Biochemist: The target is a bacterial protein containing a peptidase A2 domain, and the binder is a 64-residue minibinder.

Target sequence: MGAFKVDCELQELTGKQPPVNIAGVMVDTGSEYTWLPEELLARAGVGVSKKDLAFVMANGTRITRDVGYAYLRSSGFETVDEVVFARPGDLRLLGARTIEGFAALVDARRKRLVAAGPLPVAAGPGRSNRSNT

Starting binder: QRVYSDEQRVAQFKRIMERIKRRFEEDPEDEGGEEVKEEVLRQVRARYAPVFERYRERQRAAAQ

Predicted starting complex, target first:
């Protein structure tokens, strides 16, 4: 696990309902999906896009959970991704797909999300206006 | 709060749209059908429309 937590803000896709803040979401690149409490997703008005998606937990237990698309913000990053409607007892996880959607990397040493660096196609010469080039 | 350039936000939108399309293709099950996909894509387009409008305005201003 990434061993650190971030705060997240989630909002339903249309933006007509206010965002909901979620504290203490564990950054976990070992989890493909982001998992957020179903009560908070419902409060935010996040709709279910797929029912009973199957998951196999590390201990071999098979479960199903609903998923839905939500707008997510954390640490100045934002994206749209599928979020699992986590039940009581499930962890709050910021998963690998959401972190990729942020175009972010995990800086485990500093315990934060950081930008993935410059765009590959924009790897042309610097576009500095400064005179010292 | 923003950490993205205009180019990065446009690229992000394109990746989001492609990922959604692929997700529905990988799961042809009825619950995530074509109608759900198209509605999700429409809402994402609408949410990012102001980003594109601002980006275009800045391109126009820079071309003067």
């Amino acid at each position: 696990m990434g061993a650190f937590k971030v705060d997240c803000e989630l909002q339903e896709l249309t933006g007509k309902q206010p965002p909901v803040n979620i504290a203490g979401v564990m950054v976990d690149t070992g989890s493909e999906y982001t998992w957020l409490p179903e009560e908070l997703l419902a409060r935010a008005g996040v709709g279910v896009s797929k029912k009973d998606l199957a998951f196999v937990m590390a201990n071999g237990t098979r479960i199903t959970r609903d998923v839905g698309y939500a707008y997510l913000r954390s640490s100045g990053f934002e994206t749209v991704d599928e979020v699992v409607f986590a039940r009581p007892g499930d962890l709050r996880l910021l998963g690998a797909r959401t972190i990729e959607g942020f175009a972010a990397l995990v800086d485990a040493r500093r315990k934060r999300l950081v930008a993935a660096g410059p765009l590959p196609v924009a790897a042309g010469p610097g576009r500095s206006n400064r005179s010292n080039t | 709060q923003r950490v993205y350039s205009d180019e990065q936000r446009v690229a992000q939108f394109k990746r989001i749209m492609e990922r959604i399309k692929r997700r529905f293709e990988e799961d042809p099950e009825d619950e995530g059908g074509e109608e759900v996909k198209e509605e999700v894509l429409r809402q994402v387009r609408a949410r990012y429309a102001p980003v594109f409008e601002r980006y275009r305005e800045r391109q126009r201003a820079a071309a003067q």

Where does the binder sit?

Structural biologist: Its two helices cover target strands bearing Tyr69, Tyr71, Phe77 and Val80, along with acidic Glu78, Asp81 and Glu82. Target loops around Leu13 and Lys50 also contribute. All structures and outcomes here are computed predictions, not measurements. Each mutant is made from and compared with the baseline, the best design so far.

Biochemist: What does Q1Y do?

Structural biologist: Predicted affinity is essentially unchanged, so the baseline stays. At the binder's N-terminus, Gln1 grazes target Gly76, while tyrosine rests against target Arg73, to no evident benefit.

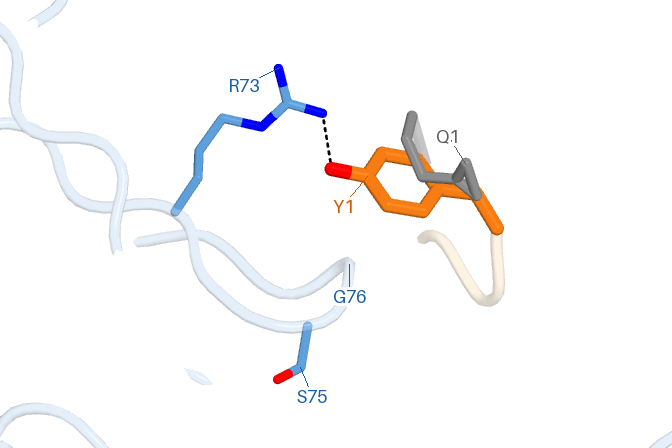
Q1Y near target Arg73 and Gly76, with the old side chain gray, the new one orange and target residues blue. The close-ups each come from a single predicted structure, whose polar contacts are dashed; the description keeps to bonds found in a majority of the models.

Biochemist: And V40M, in the second helix?

Structural biologist: The modelled interface holds level, and valine stays. Methionine gives up valine's contact with target Tyr69, but the binder shifts and its Arg23 reaches target Tyr33 and Lys50, perhaps compensating.

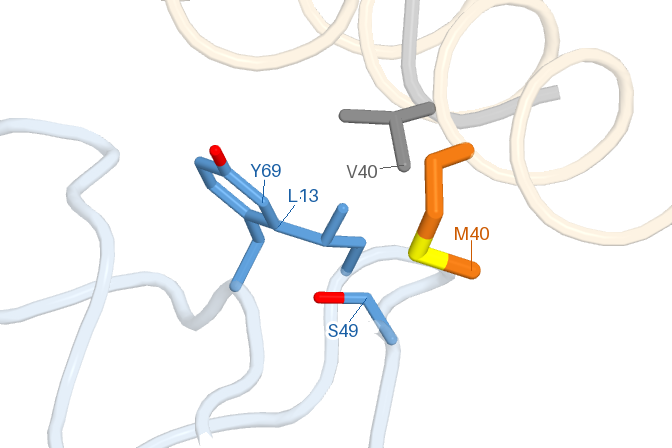
V40M beside target Leu13, Ser49 and Tyr69.

Biochemist: How does V3W/R47T fare?

Structural biologist: It is a large predicted loss. Binder Val3 lies against target Gly76 and Phe77, whereas tryptophan finds no lasting partner. In the second helix, Arg47 hydrogen-bonds to target Gln11 and the backbone of Glu12 and Leu13. Threonine still touches target Tyr71, but of those bonds keeps only the one to Leu13. Either mutation could be responsible.

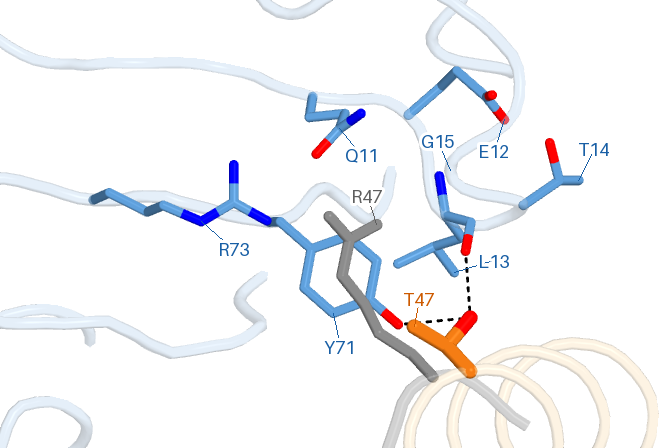
R47T with target Gln11, Glu12, Leu13 and Tyr71.

Biochemist: What about Y4F, which only removes a hydroxyl?

Structural biologist: Predicted affinity is lower. Tyr4, in the binder's opening loop, nestles against target Phe77, Glu78 and Phe102 and hydrogen-bonds to the backbone of the latter two. Phenylalanine retains just the Phe77 contact, suggesting that the hydroxyl holds the ring in place.

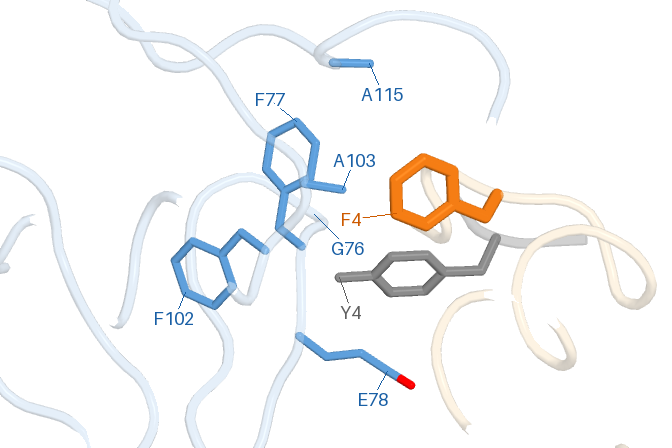
Y4F with target Phe77, Glu78 and Phe102.

Biochemist: And Y4H/R47S?

Structural biologist: This mutant underperforms in silico. Histidine maintains none of binder Tyr4's contacts, and the pose moves. Serine hydrogen-bonds to target Tyr71 and the Leu13 backbone, but lacks arginine's bonds to Gln11 and Glu12. Both replacements are polar, yet they may be too short.

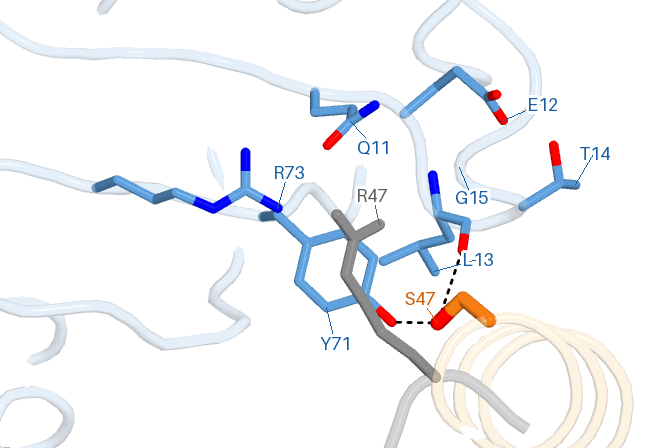
R47S among target Gln11, Leu13, Thr14 and Tyr71.

Biochemist: What happens with R9V/R19N, in the first helix?

Structural biologist: The modelled interface deteriorates. Binder Arg9 forms a salt bridge with target Glu78, and Arg19 with target Asp81 and Glu100. Valine loses contact, and asparagine only brushes target Gly101. Removing positive charge opposite this acidic surface is a plausible cause, though the binder also moves and its Tyr4 loses contacts.

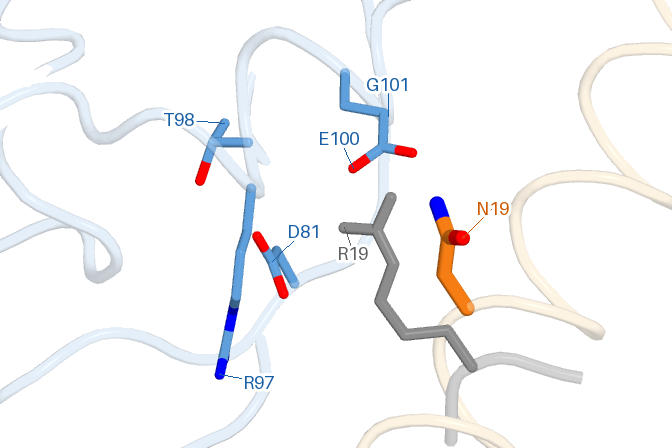
R19N near target Asp81, Glu100 and Gly101.

Biochemist: How about F24G/D27F?

Structural biologist: That gives a predicted loss. Glycine removes the first-helix ring that leans on target Tyr69, and may loosen the helix. In the binder's following loop, phenylalanine still touches target Lys50 but cannot reproduce Asp27's salt bridge to it. The two effects are not separated.

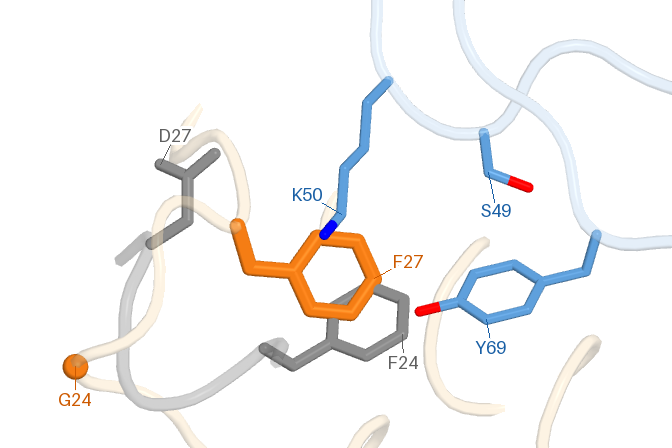
F24G/D27F with target Lys50 and Tyr69.

Biochemist: What does R19Y/Y48L give?

Structural biologist: Much lower predicted affinity. Tyrosine at binder position 19 hydrogen-bonds to target Asp81, but arginine's salt bridges are gone. Tyr48, in the second helix, only skims target Tyr71, Thr79 and Val80, and leucine makes no stable contact. The binder moves, losing opening-loop contacts with target Phe77 and Glu78. Tyr48 might support the binder's fold or placement, but no mutant isolates it.

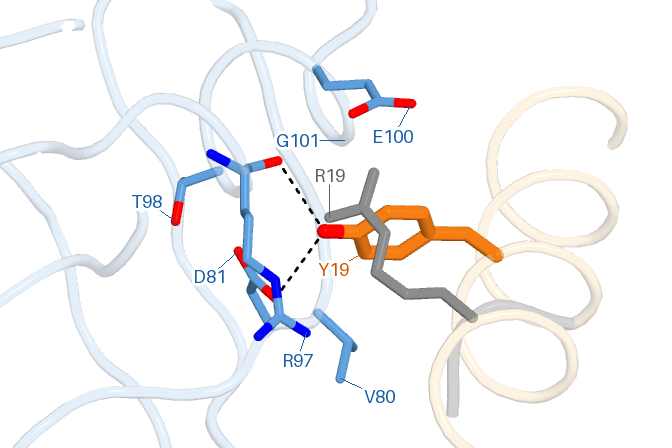
R19Y beside target Asp81, Arg97 and Glu100.

Biochemist: And R19D/R23I?

Structural biologist: The pair underperforms in silico. Binder Asp19 hydrogen-bonds to target Thr79, and Ile23 lies against target Asp81 and Glu82. Both arginines' salt bridges disappear, including Arg23's to target Glu82, and the pose changes. An acid and a hydrocarbon probably suit this acidic patch less well.

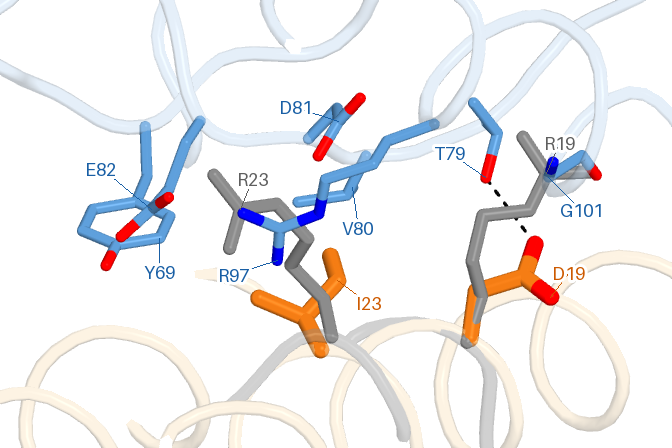
R19D/R23I with target Thr79, Asp81, Glu82 and Arg97.

Biochemist: What about V3I/D30Q?

Structural biologist: The modelled interface improves, and this mutant becomes the baseline. Isoleucine keeps valine's contacts with target Gly76 and Phe77 while offering more nonpolar surface. In the loop between the binder's helices, Asp30 has no regular partner, whereas the longer, neutral glutamine reaches target Lys50. Either mutation, or both, could supply the gain.

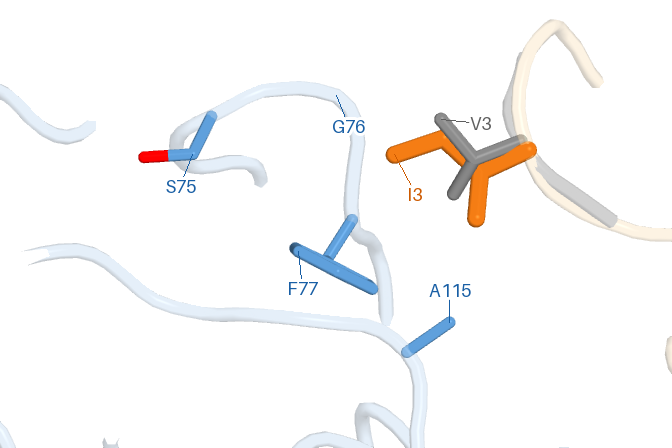
V3I beside target Gly76 and Phe77.

Biochemist: How does Q1D/F24V compare with that baseline?

Structural biologist: It underperforms badly in silico. Binder position 1 goes from no consistent contact to grazing target Gly76, while valine loses Phe24's contact with target Tyr69. The missing ring and valine's weaker preference for helices are plausible causes, though the aspartate may contribute.

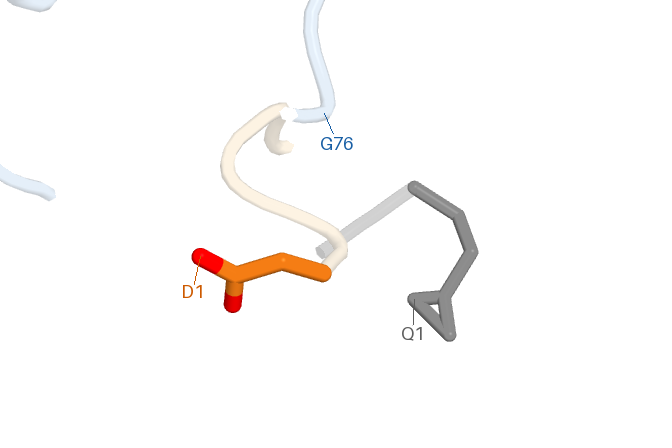
Q1D near target Gly76.

Biochemist: And R2S?

Structural biologist: There is no appreciable predicted change, and the mutation is not kept. Binder Arg2 has no settled target partner, and serine scarcely reaches target Glu78, so little is exchanged.

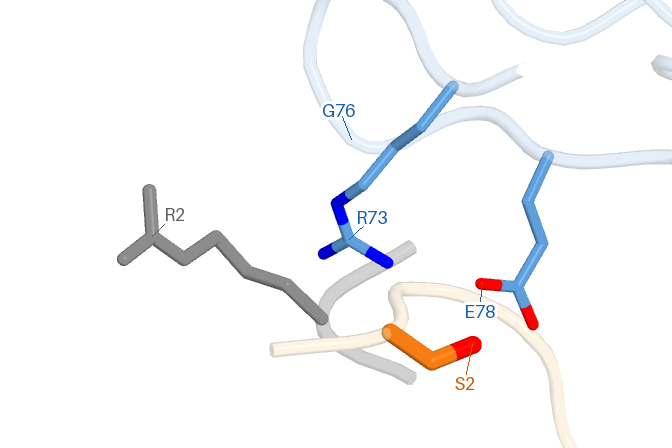
R2S with target Arg73, Gly76 and Glu78.

Biochemist: What does F24L do on its own?

Structural biologist: Predicted affinity is lower. Leucine still meets target Tyr69, but binder Tyr4 loses its bond to the target's Glu78 backbone and its contact with Phe102. Phenylalanine's broad, flat ring may seat the binder in a way that hydrophobicity alone cannot.

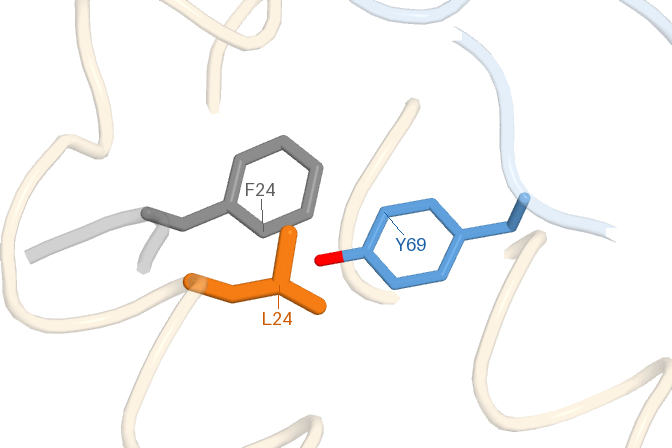
F24L beside target Tyr69.

Biochemist: And Y4I/F24W?

Structural biologist: The modelled interface deteriorates sharply. Isoleucine loses Tyr4's packing and hydrogen bonds, and neighboring binder Ile3 comes away from target Gly76 and Phe77. Tryptophan only skims target Ser49 and Tyr69, so a bigger ring need not pack better, although its share of the loss is unknown.

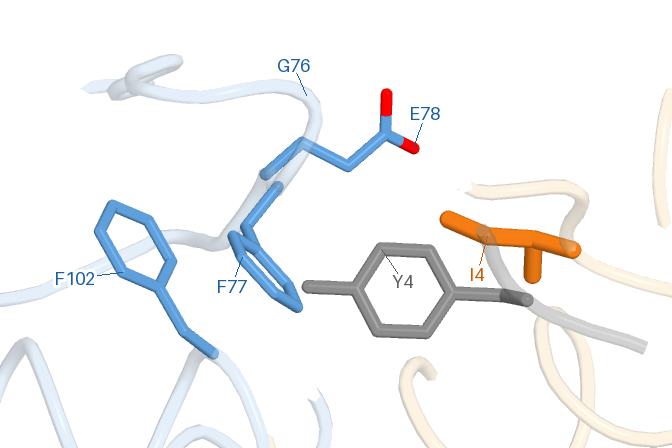
Y4I with target Gly76, Phe77, Glu78 and Phe102.

Biochemist: What happens with V36K, in the second helix?

Structural biologist: Predicted affinity is higher, and V36K joins V3I/D30Q in the baseline. Lysine touches target Ser49 just as valine does, so the local contact doesn't explain the gain. The binder's repositioning might: its Ile16 now meets target Thr79, and its Arg19 hydrogen-bonds to Thr79 and the Val80 backbone while moving away from the target's positive Arg97.

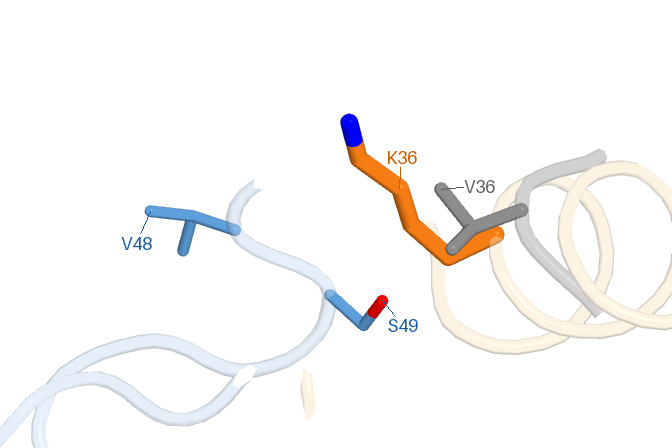
V36K near target Val48 and Ser49.

Biochemist: How about R47L?

Structural biologist: A large predicted loss follows. Leucine keeps contact with target Tyr71, but loses arginine's packing against target Leu13 and Thr14 and its bonds to Gln11 and the Glu12 and Leu13 backbone. This single mutation suggests that the target loop favors a long hydrogen-bond donor.

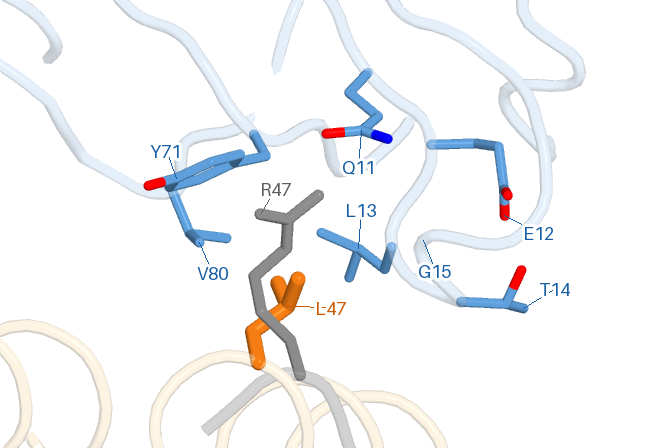
R47L among target Gln11, Glu12, Leu13, Thr14 and Tyr71.

Biochemist: And R23A/D27N?

Structural biologist: The mutant underperforms in silico. Alanine keeps a backbone hydrogen bond to target Lys50, but loses the salt bridge that binder Arg23 now makes with target Asp81. Asparagine replaces Asp27's salt bridge to Lys50 with a hydrogen bond. Weaker charge pairing at either position could explain the result.

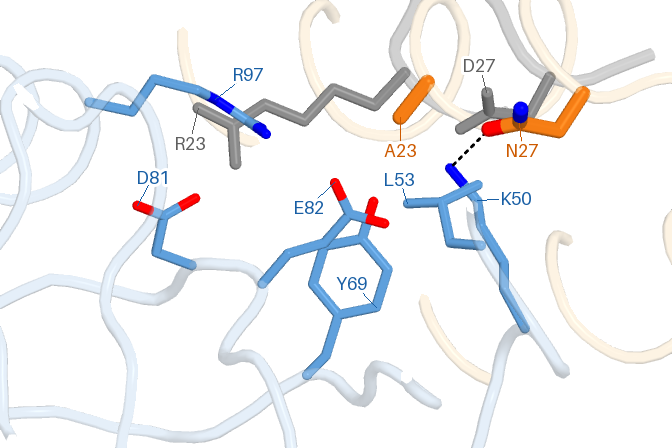
R23A/D27N with target Lys50, Asp81, Glu82 and Arg97.

Biochemist: What does R2S/D27H do?

Structural biologist: Predicted affinity stays about level, so the baseline stands. Binder Ser2 gains a hydrogen bond to target Glu78, and His27 rests against target Lys50 and Leu53. Aspartate's salt bridge goes, but so does its proximity to the target's negative Glu82, and these effects may cancel.

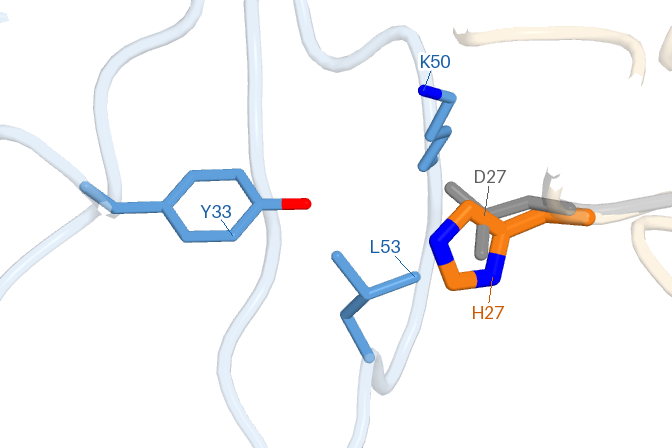
D27H near target Tyr33, Lys50 and Leu53.

Biochemist: Which design is best overall?

Structural biologist: V3I/D30Q/V36K, which far outperforms the start in silico and has a confidently predicted interface.

Final binder: QRIYSDEQRVAQFKRIMERIKRRFEEDPEQEGGEEKKEEVLRQVRARYAPVFERYRERQRAAAQ

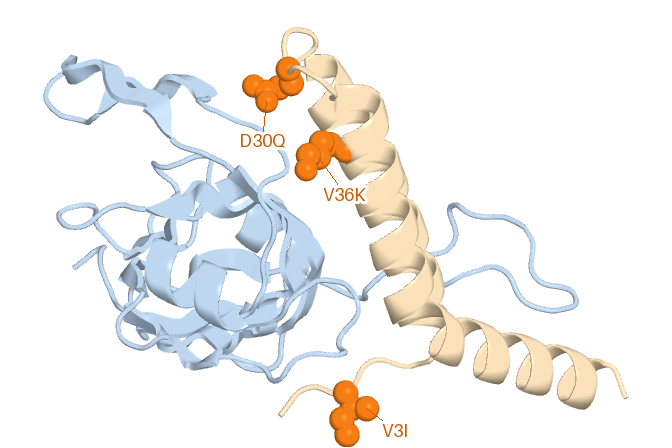
The final complex, with the target pale blue, the binder pale orange and the V3I/D30Q/V36K side chains as orange spheres.

Biochemist: So what does this target want from a binder?

Structural biologist: The predictions favor three binder residues most clearly, each supported by a single mutation. Tyr4 offers a ring to target Phe77 and a hydroxyl to the nearby backbone. Phe24 fits against target Tyr69, and Arg47 hydrogen-bonds along target Gln11 to Leu13.

Paired mutations suggest keeping binder arginines 9, 19 and 23 facing the target's acidic strand. In the final model, binder Ile16, Ile20, Val40 and Val44 supply nonpolar packing across target Val80, Tyr69 and Leu13. The predictions also favor binder Ile3 and Gln30 together, and Lys36, for less certain reasons.

They argue against removing the binder's Tyr4 hydroxyl, shortening Arg47, replacing Phe24 with an aliphatic residue or stripping positive charge from the first helix. Binder position 2 looks tolerant, and position 27 may not need its salt bridge if other contacts compensate.